Scientist: A glycine wedged between acidic residues marks one edge of this site, on a LexA repressor DNA-binding domain-containing protein from a Planctomycetota bacterium.

The target is: MARPLKDNQMHTLRFIYDYIKSNDCAPKRKEIAKVFGISLVAVHYRIHYLFDHGYLRESEASQWGRTISLTEKGILACEGDE

The starting antibody Fv is: VH: DVQLQESGPSLVKPSQTLSLTCSVTGDTSRLRHWSWIRKFPGNRLEYMGYVLYSGGTGYNPSLKSRISITRDTSKNQYYLDLNSVTTEDTATYYCANGRHDYWGQGTLVTVSA VL: DIVLTQSPATLSVTPGNSVSLSCRASQSLGNVVHWYQQKSHESPRLLIKYVLFRESGIPSRFSGSGSGTDFTLSINSVETEDFGMYFCQQESNRLYTFGGGTKLEIK

The two are predicted to dock like this:
Amino acid sequence: MARPLKDNQMHTLRFIYDYIKSNDCAPKRKEIAKVFGISLVAVHYRIHYLFDHGYLRESEASQWGRTISLTEKGILACEGDE
Amino acid sequence: DVQLQESGPSLVKPSQTLSLTCSVTGDTSRLRHWSWIRKFPGNRLEYMGYVLYSGGTGYNPSLKSRISITRDTSKNQYYLDLNSVTTEDTATYYCANGRHDYWGQGTLVTVSA
Amino acid sequence: DIVLTQSPATLSVTPGNSVSLSCRASQSLGNVVHWYQQKSHESPRLLIKYVLFRESGIPSRFSGSGSGTDFTLSINSVETEDFGMYFCQQESNRLYTFGGGTKLEIK
């Protein structure tokens, strides 16, 4: 049984989701760090966890060269099914 | 493109159950999480709880287990039942999606003898 | 557990002046503070997510700041359509808490 996301992981995933919907590209790690008031190292660990557990994936580049997107599992977690 | 509409009685007597329906129309294929919020006469907002598409729920502890939120996904309707109401439950009741970017227009419910 | 205290309860302002609305959280939840506007006879409208992130279509005169337990919504050069109620909100595990609200009214 998959472990549910912790609040900080869920909030980070939701922010990425919302950012992509508004901007058609993923936020930079610096932008995530600023929003949550955390270090770039902490952002790295949150992002790594989300990739490693199948919520994020590398995808074809957007028009701005950013390659992070949400998986189906990631989208469903943000909308409340997971 | 998504519309939510609350319906139900506008007047409920104390000790009765307040029952409201949220009817959702439009493109809802990606909206999986629904909630109820109420606004008291003094303009205070209170989050009441949510229901997931799967049927899972979570409730504000202050409502002392007298709340029930259910759904009928075939009708795209979401229901609020609030038991044993008092005049303190007089409020405007809103339904919203779980992320609160879509809201109904609200329905005023008065609890009075 | 989660309590959001907004101050002042009422803020009177002449259009064109700038204001700041305060929200203090009873515990830090990692800057997950959202701001809503509610005008008379309307449903709440989301303005700002995550302290800083302005929603699409929200004028740039609205901005947010703060960290930890102290958060601020700023409105630069208030316009007549800005009068109404303002609420801050936090969320943990899908359960939301609203602040008590600040009423912004014409002076």

Colleague: All structures and outcomes here are model predictions, untested by experiment. Numbering is sequential along each chain. Antibody residues carry HC or LC, for heavy or light chain; unlabelled residues are the target's.

Scientist: The first candidate combines HC L52N and LC F53V. HC Leu52 rests on Gly80, and LC Phe53 on Phe15, Asp18 and Tyr19. How does it fare?

Colleague: It ranks lower than the start, which remains the incumbent. HC Asn52 finds no lasting partner and LC Val53 reaches only Phe15. Valine may be too short to cover that aromatic patch.

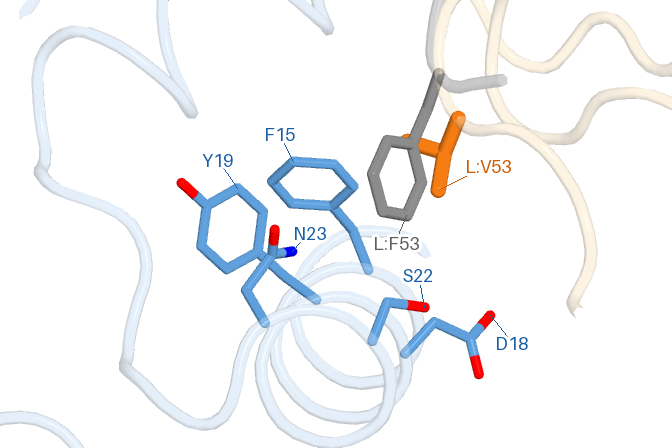
LC F53V near Phe15, Asp18 and Tyr19, with old side chains gray, new ones orange and target residues blue. Throughout, dashed lines are the polar contacts of just the one model drawn; the text goes by what most predictions agree on, which may be fewer bonds.

Scientist: What about HC R32K with LC Y50K? HC Arg32 lies against Glu79 and salt-bridges Asp81, while LC Tyr50 covers Phe15, Val35 and Phe36.

Colleague: The calculation strongly disfavors it, and no reliable pose emerges. Burying lysine among hydrophobic groups is probably costly, though either mutation could be responsible.

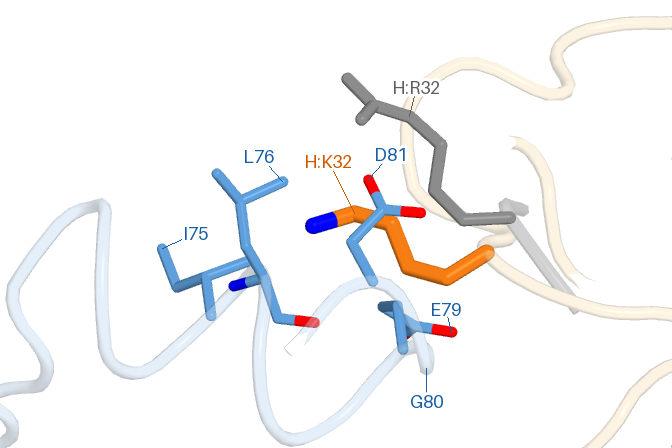
HC R32K laid onto the earlier pose, near Glu79 and Asp81.

Scientist: And LC E91Q with LC Y96D? LC Glu91 hydrogen-bonds to His11 and pairs with Arg14, which LC Tyr96 grazes.

Colleague: That is inferior by the score. LC Gln91 makes a backbone hydrogen bond to His11, but the salt bridge disappears, as do neighboring bonds to Asp7. LC Asp96 makes no steady contact, so the relocated charge apparently fails to compensate.

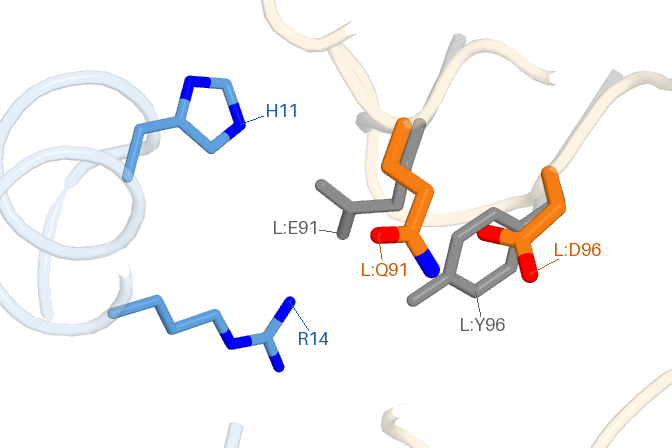
LC E91Q and LC Y96D with His11 and Arg14.

Scientist: Take HC L52E and HC Y53I, replacing the leucine on Gly80 and a tyrosine brushing Asp81.

Colleague: This ranks lower. Neither new residue engages, and the pose shifts: HC Arg30 gains a salt bridge to Glu79, but HC Arg99 loses its own to Asp18. The acidic tail may repel the added glutamate.

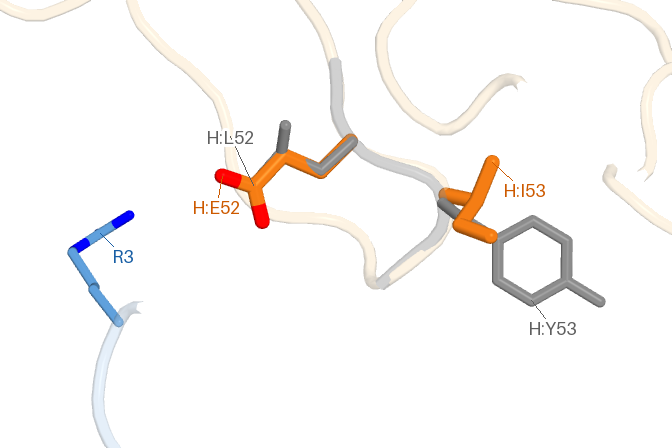
HC L52E and HC Y53I with Arg3, the old binder laid onto the new pose.

Scientist: How about LC N31F with LC K49A? LC Asn31 touches Phe36, and the framework's LC Lys49 salt-bridges Asp18.

Colleague: It is far inferior by the score, with no trustworthy placement. Alanine cannot make that salt bridge, and phenylalanine might crowd Phe36; their effects cannot be separated.

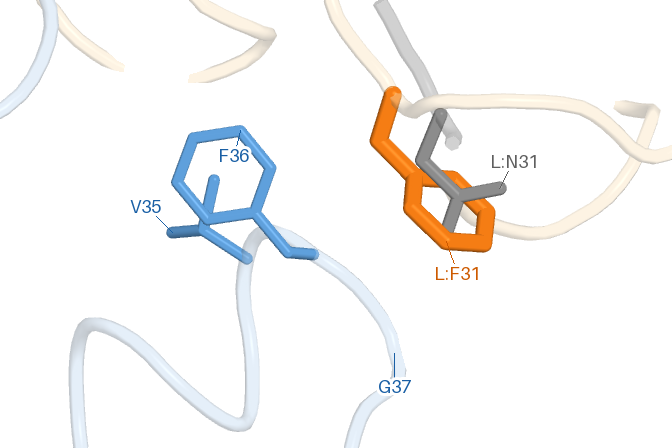
LC N31F beside Val35, Phe36 and Gly37.

Scientist: HC R32S with LC Y96W changes Asp81's arginine partner and the tyrosine skimming Arg14. What happens?

Colleague: The candidate ranks much lower, and its pose is uncertain. Losing a positive charge beside the acidic tail plausibly hurts, as might tryptophan's bulk.

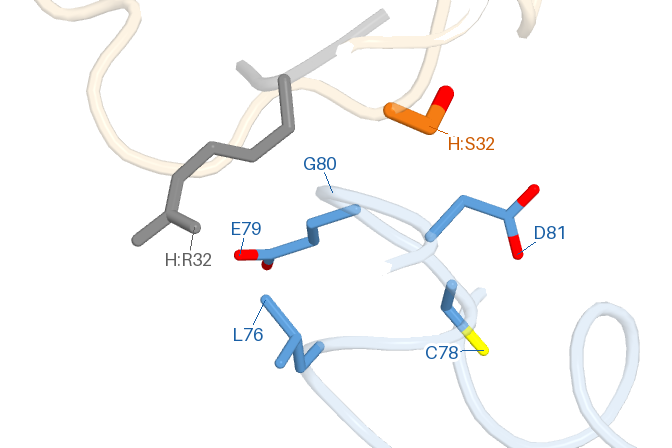
HC R32S near Glu79, Gly80 and Asp81.

Scientist: Consider HC L31W and LC S92N. HC Leu31 just reaches Glu79, and LC Ser92 hydrogen-bonds to Asp7.

Colleague: They are heavily disfavored by the calculation. Without a dependable pose, contacts cannot explain why.

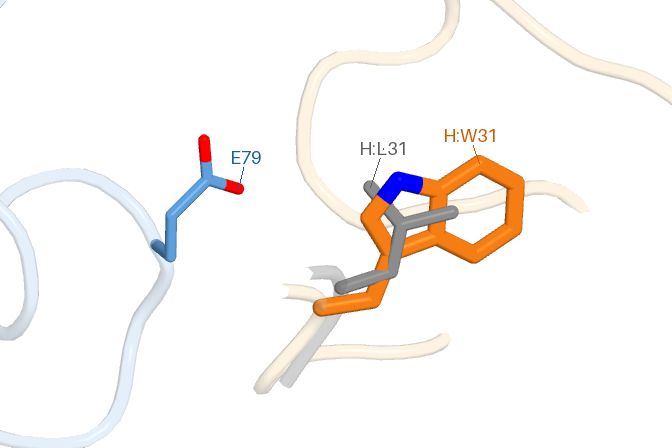
HC L31W laid onto the earlier pose, beside Glu79.

Scientist: And LC N93K with LC R94G? LC Asn93 has a backbone hydrogen bond to Asp7. LC Arg94 touches Gly80 and bonds to Glu82's backbone, though it sits near the like-charged Arg14.

Colleague: The pair ranks lower. LC Lys93 keeps the backbone bond, while LC Gly94 loses hold of the target. The arginine's reach to the tail probably outweighs any repulsion.

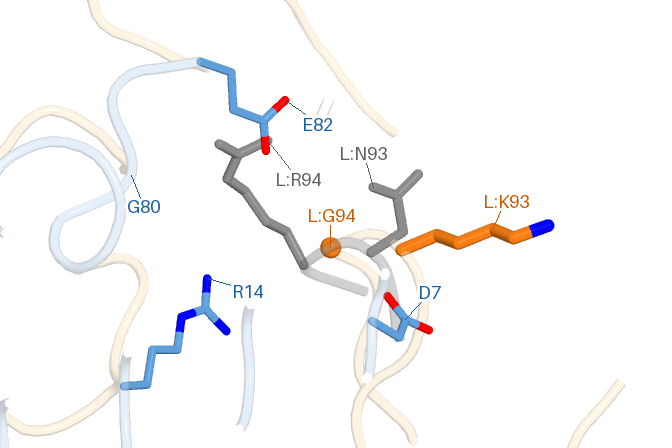
LC N93K and LC R94G with Asp7, Arg14, Gly80 and Glu82.

Scientist: What of HC R32V with LC R94N, replacing the arginines that contact Asp81 and Glu82?

Colleague: By the score it is far inferior, with no convincing pose. Every replacement of HC Arg32, even lysine, accompanies a large drop, suggesting arginine's broad hydrogen-bonding head matters in this incumbent. Each comes with another mutation, however.

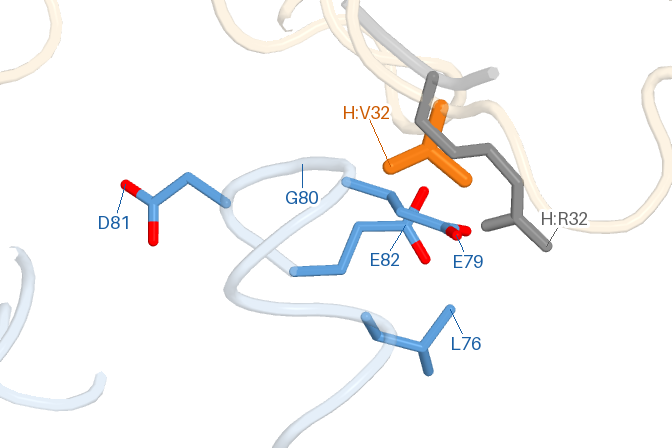
HC R32V near Glu79, Asp81 and Glu82.

Scientist: HC L31E and HC Y53S alter residues in faint contact with Glu79 and Asp81, respectively. Does that matter?

Colleague: The calculation disfavors it. Neither replacement holds a contact, and HC His33 leaves Gly80, although LC Arg94 gains a salt bridge to Asp81. Glutamate seems ill suited to these acidic surroundings.

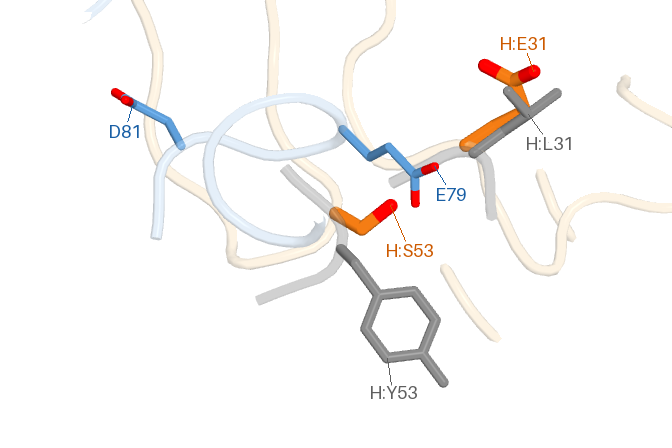
HC L31E and HC Y53S with Glu79 and Asp81.

Scientist: What about HC H33G with HC L52N? Both original side chains lean on Gly80.

Colleague: This ranks higher and becomes the incumbent. HC Gly33 bonds backbone to backbone with Glu79, and HC Asn52 settles against Asp81 and Glu82. HC Leu31 now touches Leu76 and bonds to Gly80's backbone, while HC Arg32 salt-bridges Glu79. Removing the histidine ring may let the main chains approach. HC L52N also appears in a lower-ranking candidate, so its value may depend on context.

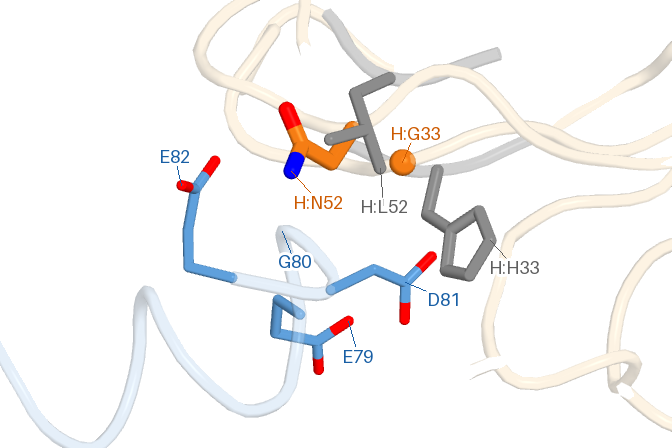
HC H33G and HC L52N along Glu79, Gly80, Asp81 and Glu82.

Scientist: On that background, LC R54L replaces an arginine with no regular target partner, and LC S92K the serine bonded to Asp7. The result?

Colleague: It ranks about level, so the incumbent stays. LC Leu54 remains unengaged. LC Lys92 makes a backbone hydrogen bond to His11 and LC Tyr50 gains Asp18, but bonds to Asp7 vanish. The changes may cancel.

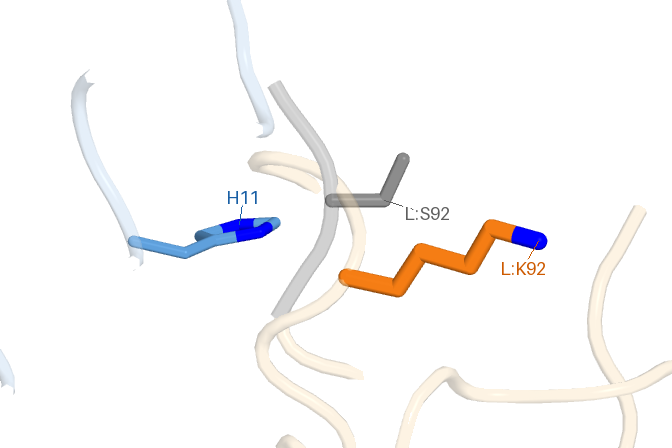
LC S92K beside His11, the old binder laid onto the new pose.

Scientist: And HC G33N with LC S92R, at the glycine bonded to Glu79's backbone and the serine bonded to Asp7?

Colleague: That is inferior by the score. LC Arg92 merely grazes Asp7. HC Asn33 rests on Gly80, as histidine does in the start, and HC Leu31 loses Leu76 and Gly80. A side chain at HC position 33 seems to obstruct the close approach.

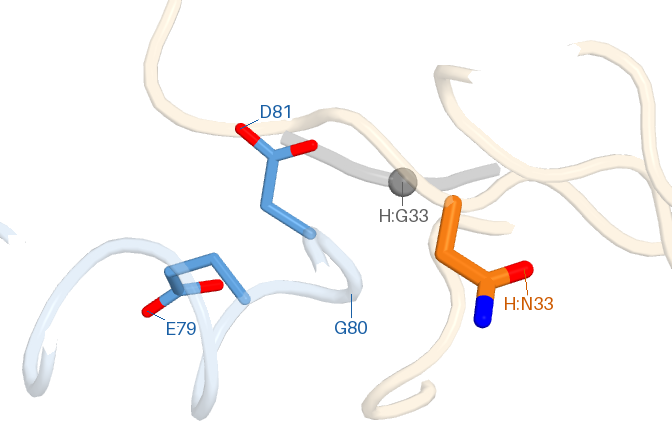
HC G33N beside Glu79, Gly80 and Asp81.

Scientist: Take HC L31R with LC F53L. In the incumbent, HC Leu31 meets Leu76 and Gly80's backbone, and LC Phe53 lies on Asp18.

Colleague: The calculation favors it, and both mutations carry forward. HC Arg31 keeps those contacts and adds salt bridges to Glu72 and Glu79, while HC Arg32 loses its bridge to Glu79. LC Leu53 touches Asp18 and Tyr19. Arginine plausibly suits this spot by combining a stem that packs with a charged tip, and leucine reaches further than valine.

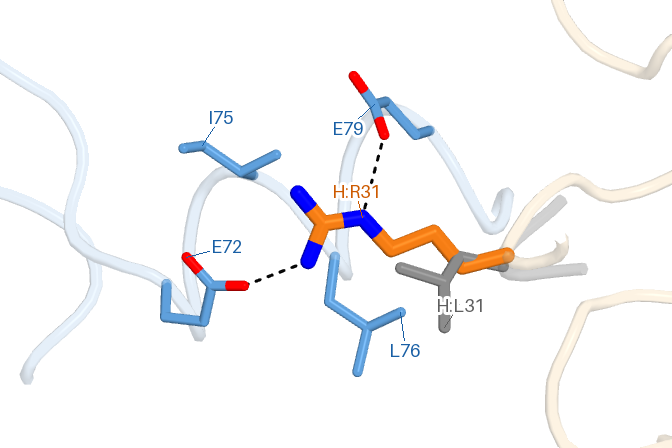
HC L31R among Glu72, Ile75, Leu76 and Glu79.

Scientist: What about LC G30N with LC E55L? LC Gly30 scarcely meets Phe36, and LC Glu55 has no stable contact.

Colleague: It ranks higher and takes over as incumbent. LC Asn30 hydrogen-bonds to His11, LC Leu55 brushes Ser22, and LC Tyr50 gains bonds to Asp18 and Arg14's backbone. LC Glu91's bond to His11 becomes a backbone one. The added polar contacts may explain the gain, though neither mutation is isolated.

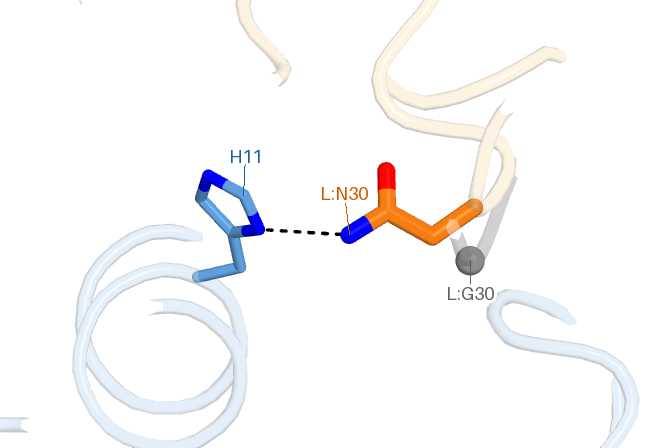
LC G30N beside His11.

Scientist: Which design is best overall?

Colleague: That one, carrying HC L31R, H33G and L52N, and LC G30N, F53L and E55L. It ranks far higher than the start, with a confidently predicted interface.

Its sequence is: VH: DVQLQESGPSLVKPSQTLSLTCSVTGDTSRRRGWSWIRKFPGNRLEYMGYVNYSGGTGYNPSLKSRISITRDTSKNQYYLDLNSVTTEDTATYYCANGRHDYWGQGTLVTVSA VL: DIVLTQSPATLSVTPGNSVSLSCRASQSLNNVVHWYQQKSHESPRLLIKYVLLRLSGIPSRFSGSGSGTDFTLSINSVETEDFGMYFCQQESNRLYTFGGGTKLEIK

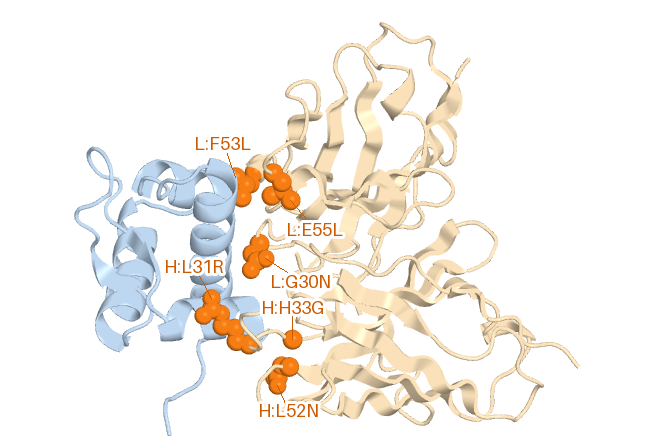
The final complex, target pale blue and binder pale orange, with side chains differing from the start as orange spheres.

Scientist: So what does this target want?

Colleague: At the acidic end, the predictions favor arginine at HC 31 for Glu72 and Glu79, glycine at HC 33 for backbone pairing, and HC Asn52, Tyr53 and Ser54 along Gly80 to Glu82, which LC Arg94 also reaches.

Across the rest of the site, they favor aromatic LC Tyr50 over Phe15, Val35 and Phe36, with hydrophobic LC Leu52 and Leu53 alongside. His11 takes a hydrogen bond from polar LC Asn30. Charges find their opposites: LC Lys49 and HC Arg99 at Asp18, LC Glu91 at Arg14, and HC Asp101 at Lys21.

With the caution that mutations come in pairs, the predictions argue against glutamate facing the acidic end, a side chain at HC 33, lysine on the hydrophobic patch, and removing those charge partners. HC Arg32 also seems worth keeping, although it is not among the final design's main contacts.